# Reading antibody mutations against a DUF5071 domain-containing protein

The surface this antibody Fv covers is a mostly helical face of a DUF5071 domain-containing protein from Lysinibacillus telephonicus. It presents phenylalanines, prolines and other nonpolar side chains alongside polar and charged ones.

Target sequence: MKYILRKQFEEKHMIEAEKILNHLTLTSDNAEPHLLQLFQLLKDGKISLTNQIAEVMLRFPTEITPFLFDVFGNLEESVDLKAACLQLLVPNVPFFVKIALEDELQRIANNPTEEEKGINLDKKAHEVLNGFI

Starting antibody: VH: DVQLQESGPSLVKPSQTLSLTCSVTGDSMRGALWSWIRKFPGNRLEYMGYVRRNGRTFYNPSLKSRISITRDTSKNQYYLDLNSVTTEDTATYYCANDYKIYWGQGTLVTVSA VL: DIVLTQSPATLSVTPGNSVSLSCRASQSVNRNLHWYQQKSHESPRLLIKYAETRASGIPSRFRGRGRGTRFRLSINSVETEDFGMYFCQQVSSRLTTFGGGTKLEIK

Backbone model:
């Protein structure tokens, strides 16, 4: 029962995410409200950050920067979301976004929480920082 | 909405220091690359450099050690000091936010005896 | 330094016609190129960010294209309010640079 309800819940939110992604793919106008909806689904854990979602988000690097600050600056944020952002978003954002995120990534690299250290997020942050020019 | 406003003298004598202030409203300086850009007569634009919230800077090598960019996060302000100016430093000076891609209104500074 | 060369230097057009402005980079900047409009005594107005994305509030007649070293800004059916200076900016490196500009003027 729990698995069946969880599967239906995940499918509902994936359908919602697909509608948002289709709008963002077809137009760049009024992207911010749709991006905010997508950010909330990600932060609430209702959807996972996939390669497909990341590719769409990277078309809006200015608009996703506050989301990245929220994710990395929140000690209670899901470490799985932080890891996905480090893998899929941060290496592919423009130079000025990378530099703007540097302080938050330094915190994770040098002063990780126990949860962050438990998934080696400090090592991942070091690897990402070493790739900055 | 976010606004950037330059302020400072419009006339500076040669050999003096040009000092400008950028006031930021409607946004915080968190995570920003706050920059100065100038436009010379003849429409040539020159990126001067930036300061980050943590105080780290980058300066255009063409300005060498004449330039200093600083900030005061409690006031939401950042500053330009350009030492030892000449008439060739006459330009319209803009503050700008690189990651949000905003420009201030600009202030013309004339360097003249 | 990454040099941006804009052409033509001046472009004369009758309102209602369409134009295309060019920006060429001395090395690849990927999609890290912005387009601005600047009218006399005004601050630069962001038109296109990251090569192809229109900034908020920019009419659909403005369209950016390009990647790497070759970029174009198209203006379909030029309106009288569109006359002024247009310049490109690369943001691929710490020292960002600007093109020399294209003046769009009435024919």
């Amino acid at each position: 029962m729990k698995y069946i309800l969880r599967k239906q819940f995940e499918e509902k939110h994936m359908i919602e995410a697909e509608k948002i992604l289709n709008h963002l793919t077809l137009t760049s106008d009024n992207a911010e409200p749709h991006l905010l909806q997508l950010f909330q689904l990600l932060k609430d854990g209702k959807i996972s950050l996939t390669n497909q979602i990341a590719e769409v988000m990277l078309r809006f690097p200015t608009e996703i920067t506050p989301f990245l600050f929220d994710v990395f600056g929140n000690l209670e944020e899901s470490v799985d979301l932080k890891a996905a952002c480090l893998q899929l978003l941060v290496p592919n954002v423009p130079f000025f976004v990378k530099i703007a995120l540097e302080d938050e990534l330094q915190r994770i690299a040098n002063n990780p929480t126990e949860e962050e250290k438990g998934i080696n997020l400090d090592k991942k942050a070091h690897e990402v920082l070493n790739g900055f020019i | 909405d976010v606004q950037l406003q330059e302020s400072g003298p419009s006339l500076v004598k040669p050999s003096q220091t040009l000092s400008l202030t950028c006031s930021v409203t409607g946004d915080s300086m968190r995570g920003a690359l706050w920059s100065w850009i100038r436009k010379f007569p003849g429409n040539r634009l020159e990126y001067m450099g930036y300061v980050r919230r943590n105080g780290r800077t980058f300066y255009n090598p063409s300005l060498k050690s004449r330039i200093s960019i600083t900030r005061d996060t409690s006031k939401n302000q950042y500053y330009l000091d350009l030492n030892s100016v000449t008439t060739e430093d006459t330009a319209t000076y803009y503050c700008a936010n690189d990651y949000k891609i905003y420009w201030g209104q600009g202030t013309l500074v004339t360097v003249s005896a | 330094d990454i040099v941006l060369t804009q052409s033509p230097a001046t472009l004369s057009v009758t309102p209602g016609n369409s134009v295309s402005l060019s920006c060429r980079a001395s090395q690849s900047v990927n999609r890290n190129l912005h387009w601005y409009q600047q009218k006399s005594h005004e601050s630069p107005r962001l038109l296109i960010k990251y090569a192809e994305t229109r900034a908020s509030g920019i009419p659909s007649r403005f369209r950016g294209r390009g990647r790497g070293t070759r970029f174009r800004l198209s203006i379909n059916s030029v309106e009288t309010e569109d006359f002024g200076m247009y310049f490109c900016q690369q943001v691929s490196s710490r020292l960002t640079t600007f093109g020399g500009g294209t003046k769009l003027e009435i024919k």

All structures and binding outcomes described here come from computation, not measurement. Antibody residues are marked VH or VL and numbered sequentially along each chain. Each mutant is built from the current lead, the best design so far, and compared with it.

## 1. VH A32L

What happens when VH A32L lengthens a small nonpolar side chain in CDR-H1?

Predicted binding is much stronger. The alanine makes no lasting contact with the target, whereas leucine reaches target F96 and A100. The gain probably comes from covering nonpolar surface that a methyl group cannot reach. This mutant becomes the current lead.

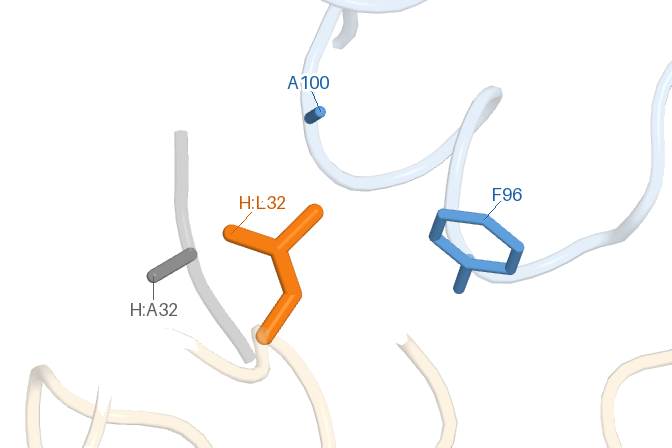
VH A32L beside target F96 and A100, with the old side chain in gray, the new one in orange and target residues in blue. The close-ups each come from a single predicted structure, whose polar contacts are dashed; the description keeps to bonds found in a majority of the models.

## 2. VL N32Q

VL N32Q keeps an amide in CDR-L1 but extends it by one carbon. Does that matter?

The modelled interface deteriorates. Asparagine hydrogen-bonds to the backbone of target N92 and rests against target P94. Glutamine does both and also meets target V93, but neighbouring VL R31 loses its contact with target R59. The longer side chain may keep its bond at some cost to the fit of the loop. The mutation is dropped.

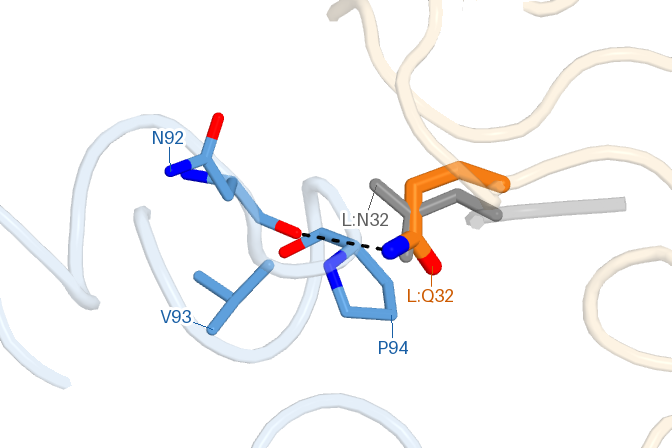
VL N32Q with target N92, V93 and P94.

## 3. VL R94N

How does CDR-L3 respond when VL R94N trades a long, charged side chain for a short amide?

Predicted binding is weaker, so the current lead stays. Both residues touch target F95, but asparagine lacks the arginine's hydrogen bond to the backbone of target F132. The antibody also moves, gaining contacts such as a salt bridge from VL K49 to target E63, while VH L32 leaves target F96 and VL N30 leaves target N92. The arginine may help hold the antibody in position.

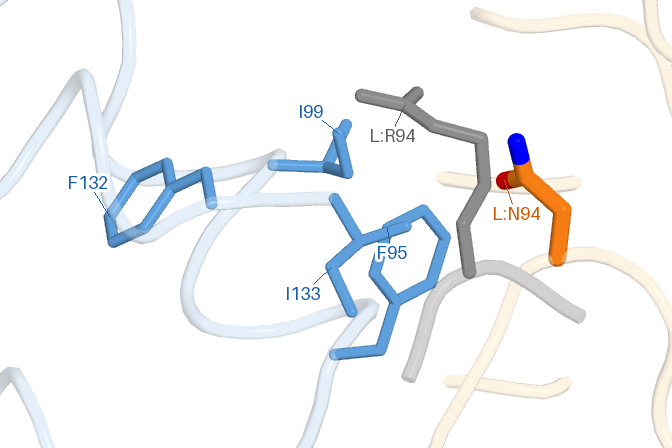
VL R94N with target F95, I99, F132 and I133.

## 4. VH R56Y, VL N32Q and VL V91F

What follows when two new aromatic rings, from VH R56Y and VL V91F, accompany VL N32Q?

The modelled interface deteriorates sharply, and none of the mutations is kept. In the current lead, VH R56 only grazes target E102 and D103, VL N32 bonds to the backbone of target N92, and VL V91 shares a backbone hydrogen bond with target F95. The mutant cannot be placed reliably on the target, so it offers no contacts to interpret. VL N32Q is unfavorable alone, but the further loss cannot be assigned to either ring.

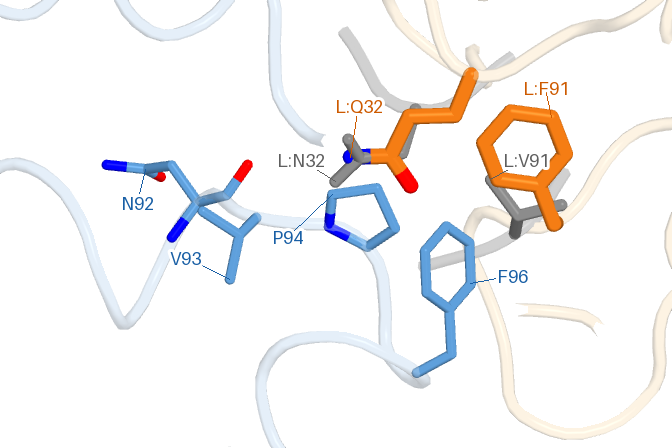
VL N32Q and VL V91F with target N92, V93, P94 and F96.

## 5. VL S93T

Does the extra methyl group of VL S93T make a difference in CDR-L3?

Predicted binding is essentially unchanged. Serine and threonine both just brush target F95 and I133, so the methyl seems to find little to engage. The current lead keeps its serine.

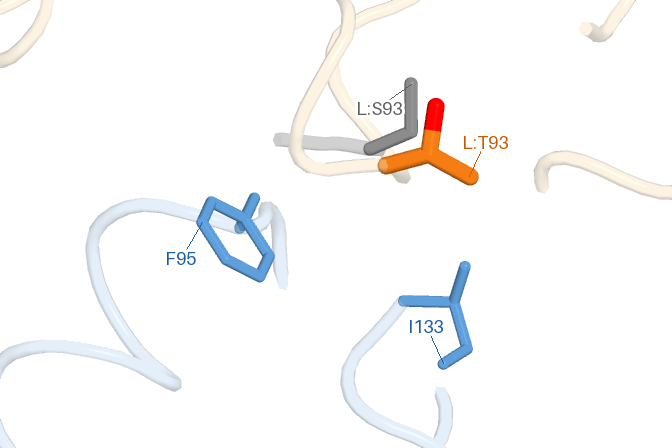
VL S93T with target F95 and I133.

## 6. VH R52K

VH R52K preserves a positive charge in CDR-H2. How does lysine compare with arginine?

Lysine gives weaker predicted binding and is not adopted. Arginine lies against target I99 and forms a salt bridge with target E102. Lysine keeps both interactions, adding a hydrogen bond to the backbone of target I99 and a salt bridge with target D103. However, the antibody settles differently, gaining some contacts while separating VH L32 from target F96 and VL N30 from target N92. That rearrangement may outweigh the local gains.

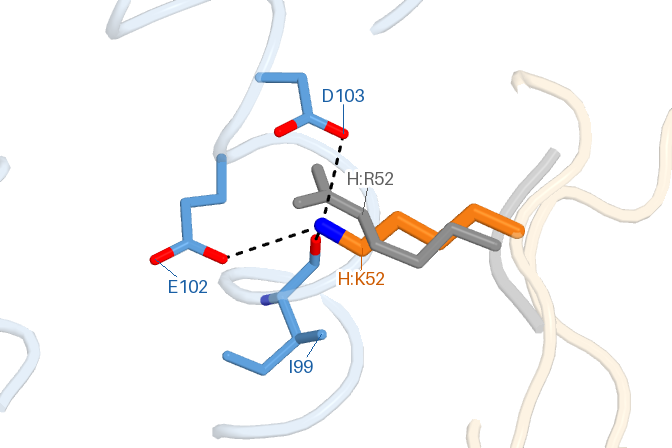
VH R52K with target I99, E102 and D103, the old binder superimposed on the new pose.

## 7. VL R31T, VL N32D and VL S92F

What is the effect of making CDR-L1 more negative with VL R31T and VL N32D while VL S92F adds bulk to CDR-L3?

Predicted binding becomes much weaker. VL R31 forms a salt bridge with target E55 and leans on target R59, while threonine merely skims target L58. VL D32 still meets target P94 but loses the bond to the backbone of target N92, plausibly because a carboxylate cannot donate a hydrogen bond. VL F92, like the serine, makes only glancing contacts. The salt bridge from VL R67 to target E55 is among the other losses. No single mutation can be blamed, and all are discarded.

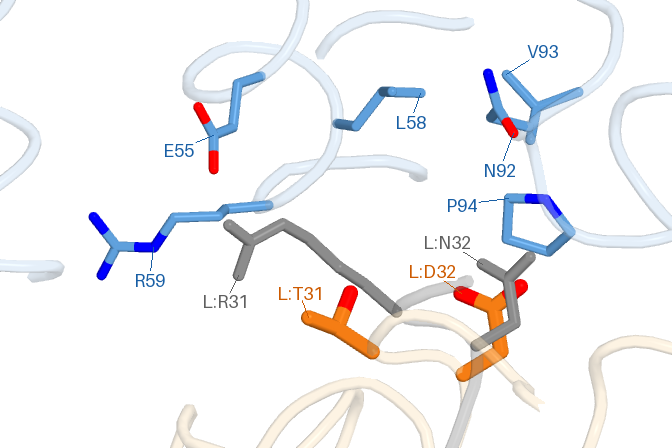
VL N32D and VL R31T with target E55, L58, R59, N92, V93 and P94.

## 8. VH L32F, VL Y50P and VL T53L

How does the antibody fare with VH L32F plus two CDR-L2 mutations, VL Y50P and VL T53L?

The modelled interface holds about level. VH F32 keeps the leucine's contact with target A100 but not F96, and VL P50 keeps the tyrosine's contact with target P61 but not P94. Meanwhile VL L53 settles against target S28 and F60, where threonine scarcely reaches the target. Gains and losses may cancel, and the current lead is retained.

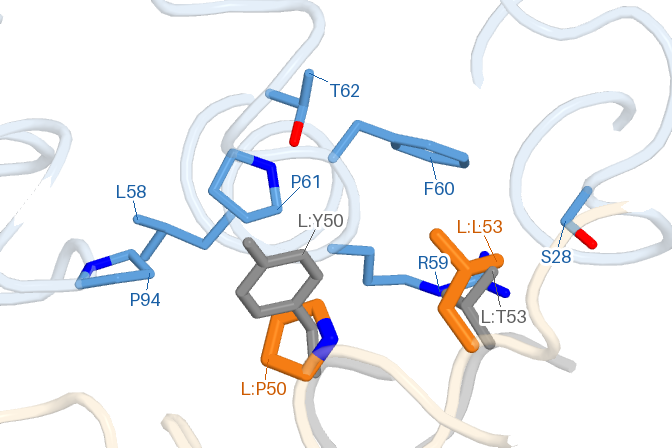
VL Y50P and VL T53L with target S28, L58, R59, F60, P61, T62 and P94.

## 9. VH R56N, VL N32L and VL R94M

What comes of removing two arginines through VH R56N and VL R94M, together with VL N32L?

The result is weaker predicted binding. VH N56 loses the arginine's faint contact with the target. VL L32 lies along target N92, V93 and P94, but its side chain cannot hydrogen-bond. VL M94 meets target I99 instead of F95, while bonding to target F132 through its backbone. Elsewhere, VH L32 loses target A100. The missing amide at VL position 32 may contribute, though this mutant does not isolate it. Nothing is carried forward.

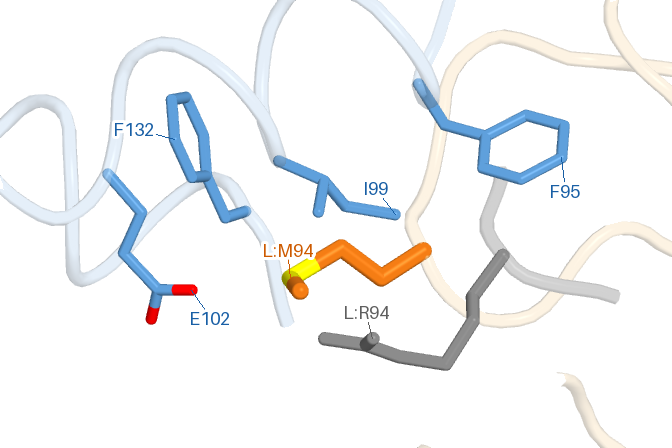
VL R94M with target F95, I99, E102 and F132.

## 10. VL N32A

What if VL N32A trims this CDR-L1 side chain to a methyl group?

The modelled interface deteriorates, and asparagine stays. Alanine still touches target P94 but gives up the hydrogen bond to the backbone of target N92. New contacts from VL Y50 to target F96 and from VL S92 to target K98 apparently do not compensate. Together with the glutamine result, this suggests that both the amide and its reach matter.

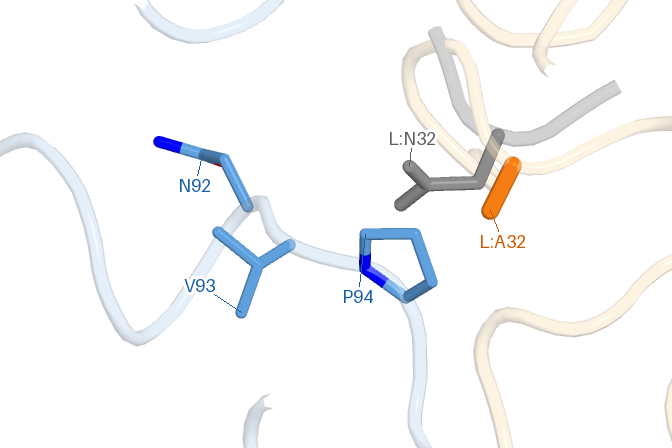
VL N32A with target N92, V93 and P94.

## 11. VL S93H

What does an imidazole ring do in CDR-L3 when VL S93H introduces it?

Predicted binding stays about the same. Serine lightly touches target F95 and I133, and histidine only grazes target F95. Some surrounding contacts rearrange, but this side chain appears to contribute little, as with threonine. The mutation is not kept.

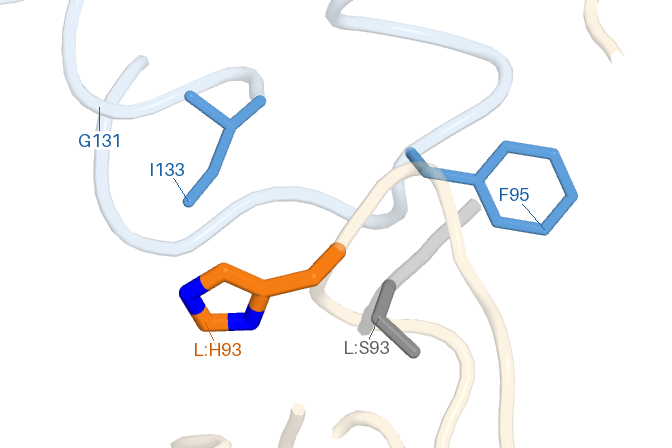
VL S93H with target F95, G131 and I133.

## 12. VH Y99E

VH Y99E replaces an aromatic ring in CDR-H3 with an acidic side chain. What is the result?

The modelled interface improves, making this mutant the current lead. Tyrosine contacts target T62 and F96, while glutamate retains only the latter. Elsewhere, VH L33 gains target F95 and the VL S92 backbone bonds to target K98, although VH L32 loses target F96. The smaller residue may let neighbouring loops settle, but the contacts do not clearly explain the gain.

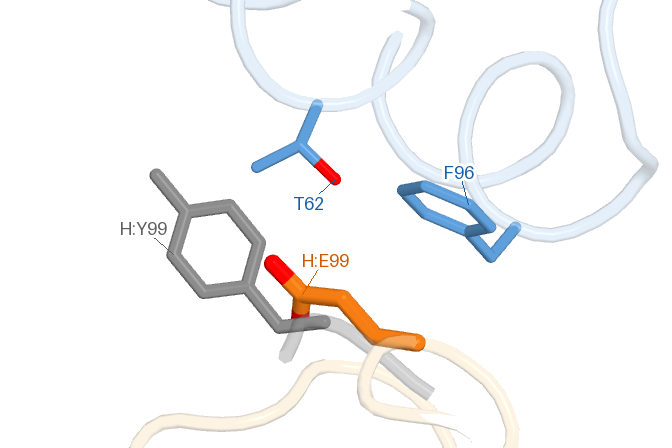
VH Y99E with target T62 and F96.

## 13. VH E99K, VL N32R and VL Y50E

How does the complex respond when VH E99K reverses a charge and VL N32R and VL Y50E add new ones?

Predicted binding is far weaker. In the current lead, VH E99 touches target F96, VL N32 bonds to the backbone of target N92 and V93, and VL Y50 covers target P61 and P94. No dependable arrangement emerges for the mutant. New charges beside largely nonpolar surface could be costly, but the cause is unresolved. The current lead stands.

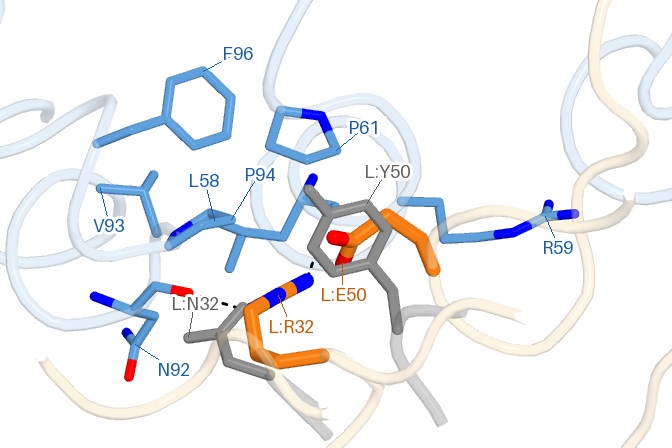
VL N32R and VL Y50E with target L58, R59, P61, N92, V93, P94 and F96.

## 14. VL N30S

Does it matter if VL N30S exchanges an amide in CDR-L1 for a hydroxyl?

There is no appreciable change in predicted binding. Serine touches and hydrogen-bonds to target N92 just as asparagine does, so either small polar residue seems to serve. Asparagine remains in the current lead.

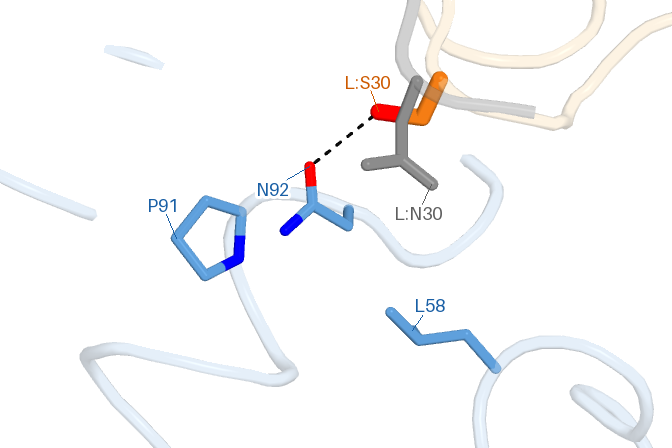
VL N30S with target L58, P91 and N92.

## 15. VH F58Y, VH K100F and VL R31Y

What happens when VH F58Y, VH K100F and VL R31Y each install a new aromatic side chain?

Predicted binding is stronger, and all three mutations are kept. VL Y31 replaces the arginine's salt bridge to target E55 with a hydrogen bond and lies against target E55, L58 and R59. Neither VH position has a persistent target contact before or after. Elsewhere, VH L32 regains target F96 and VH E99 hydrogen-bonds to target T62, while a few contacts lapse, including the bond from VL N30 to target N92. VL Y31 is the most visible change, but indirect effects of the VH mutations cannot be excluded.

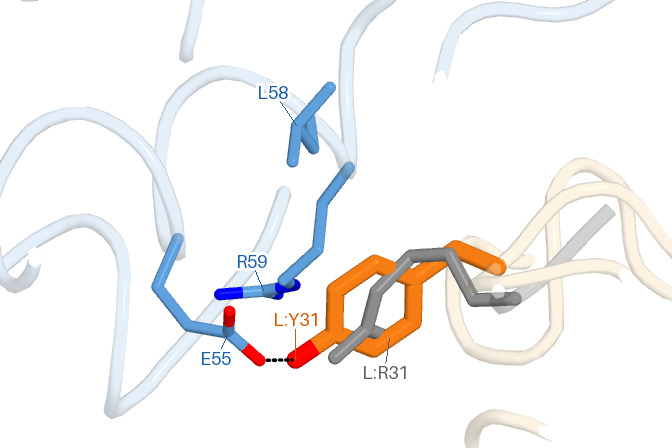
VL R31Y with target E55, L58 and R59.

## The final design and what the target wants

The best design overall is mutant 15, which carries VH A32L, VH F58Y, VH Y99E, VH K100F and VL R31Y. Its predicted binding is much stronger than that of the starting antibody, and its interface is modelled with confidence.

Final antibody: VH: DVQLQESGPSLVKPSQTLSLTCSVTGDSMRGLLWSWIRKFPGNRLEYMGYVRRNGRTYYNPSLKSRISITRDTSKNQYYLDLNSVTTEDTATYYCANDEFIYWGQGTLVTVSA VL: DIVLTQSPATLSVTPGNSVSLSCRASQSVNYNLHWYQQKSHESPRLLIKYAETRASGIPSRFRGRGRGTRFRLSINSVETEDFGMYFCQQVSSRLTTFGGGTKLEIK

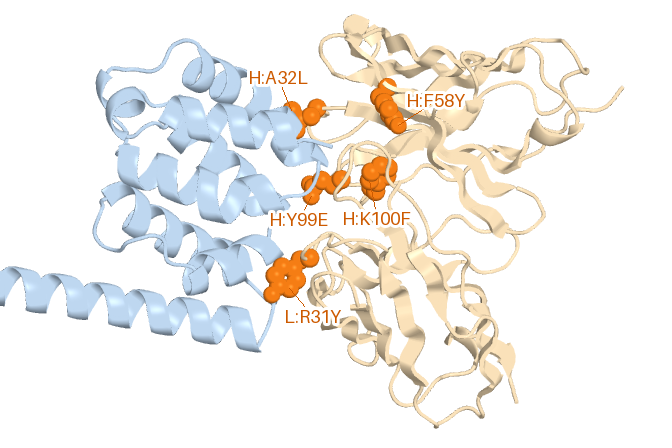
The whole final complex, with the target in pale blue, the binder in pale orange and side chains that differ from the start as orange spheres.

The predictions favor nonpolar cover for target F95, F96 and A100. Leucine at VH position 32 gives the largest gain from a single mutation and reaches target F96 and A100. VH L33, VH Y50 and VL R94 surround target F95, whose backbone bonds to those of VL V91 and S92. Nearby, VL Y50 covers target P61 and P94.

Around this patch, the predictions favor particular polar side chains: asparagine at VL position 32 for the backbone of target N92, arginine at VH position 52 for target I99 and E102, arginine at VL position 94, and glutamate at VH position 99 beside target T62 and F96. Tyrosine at VL position 31 appears to suit target E55, L58 and R59, although it is tested only in combination. VL positions 30 and 93 tolerate the substitutions tried.

The predictions argue against lengthening or trimming VL N32, shortening VL R94 to asparagine, or treating lysine as equivalent to VH R52. They also disfavor the combinations that put a charge at VL position 32. Extra contacts at a mutated residue do not ensure stronger predicted binding when the rest of the interface rearranges.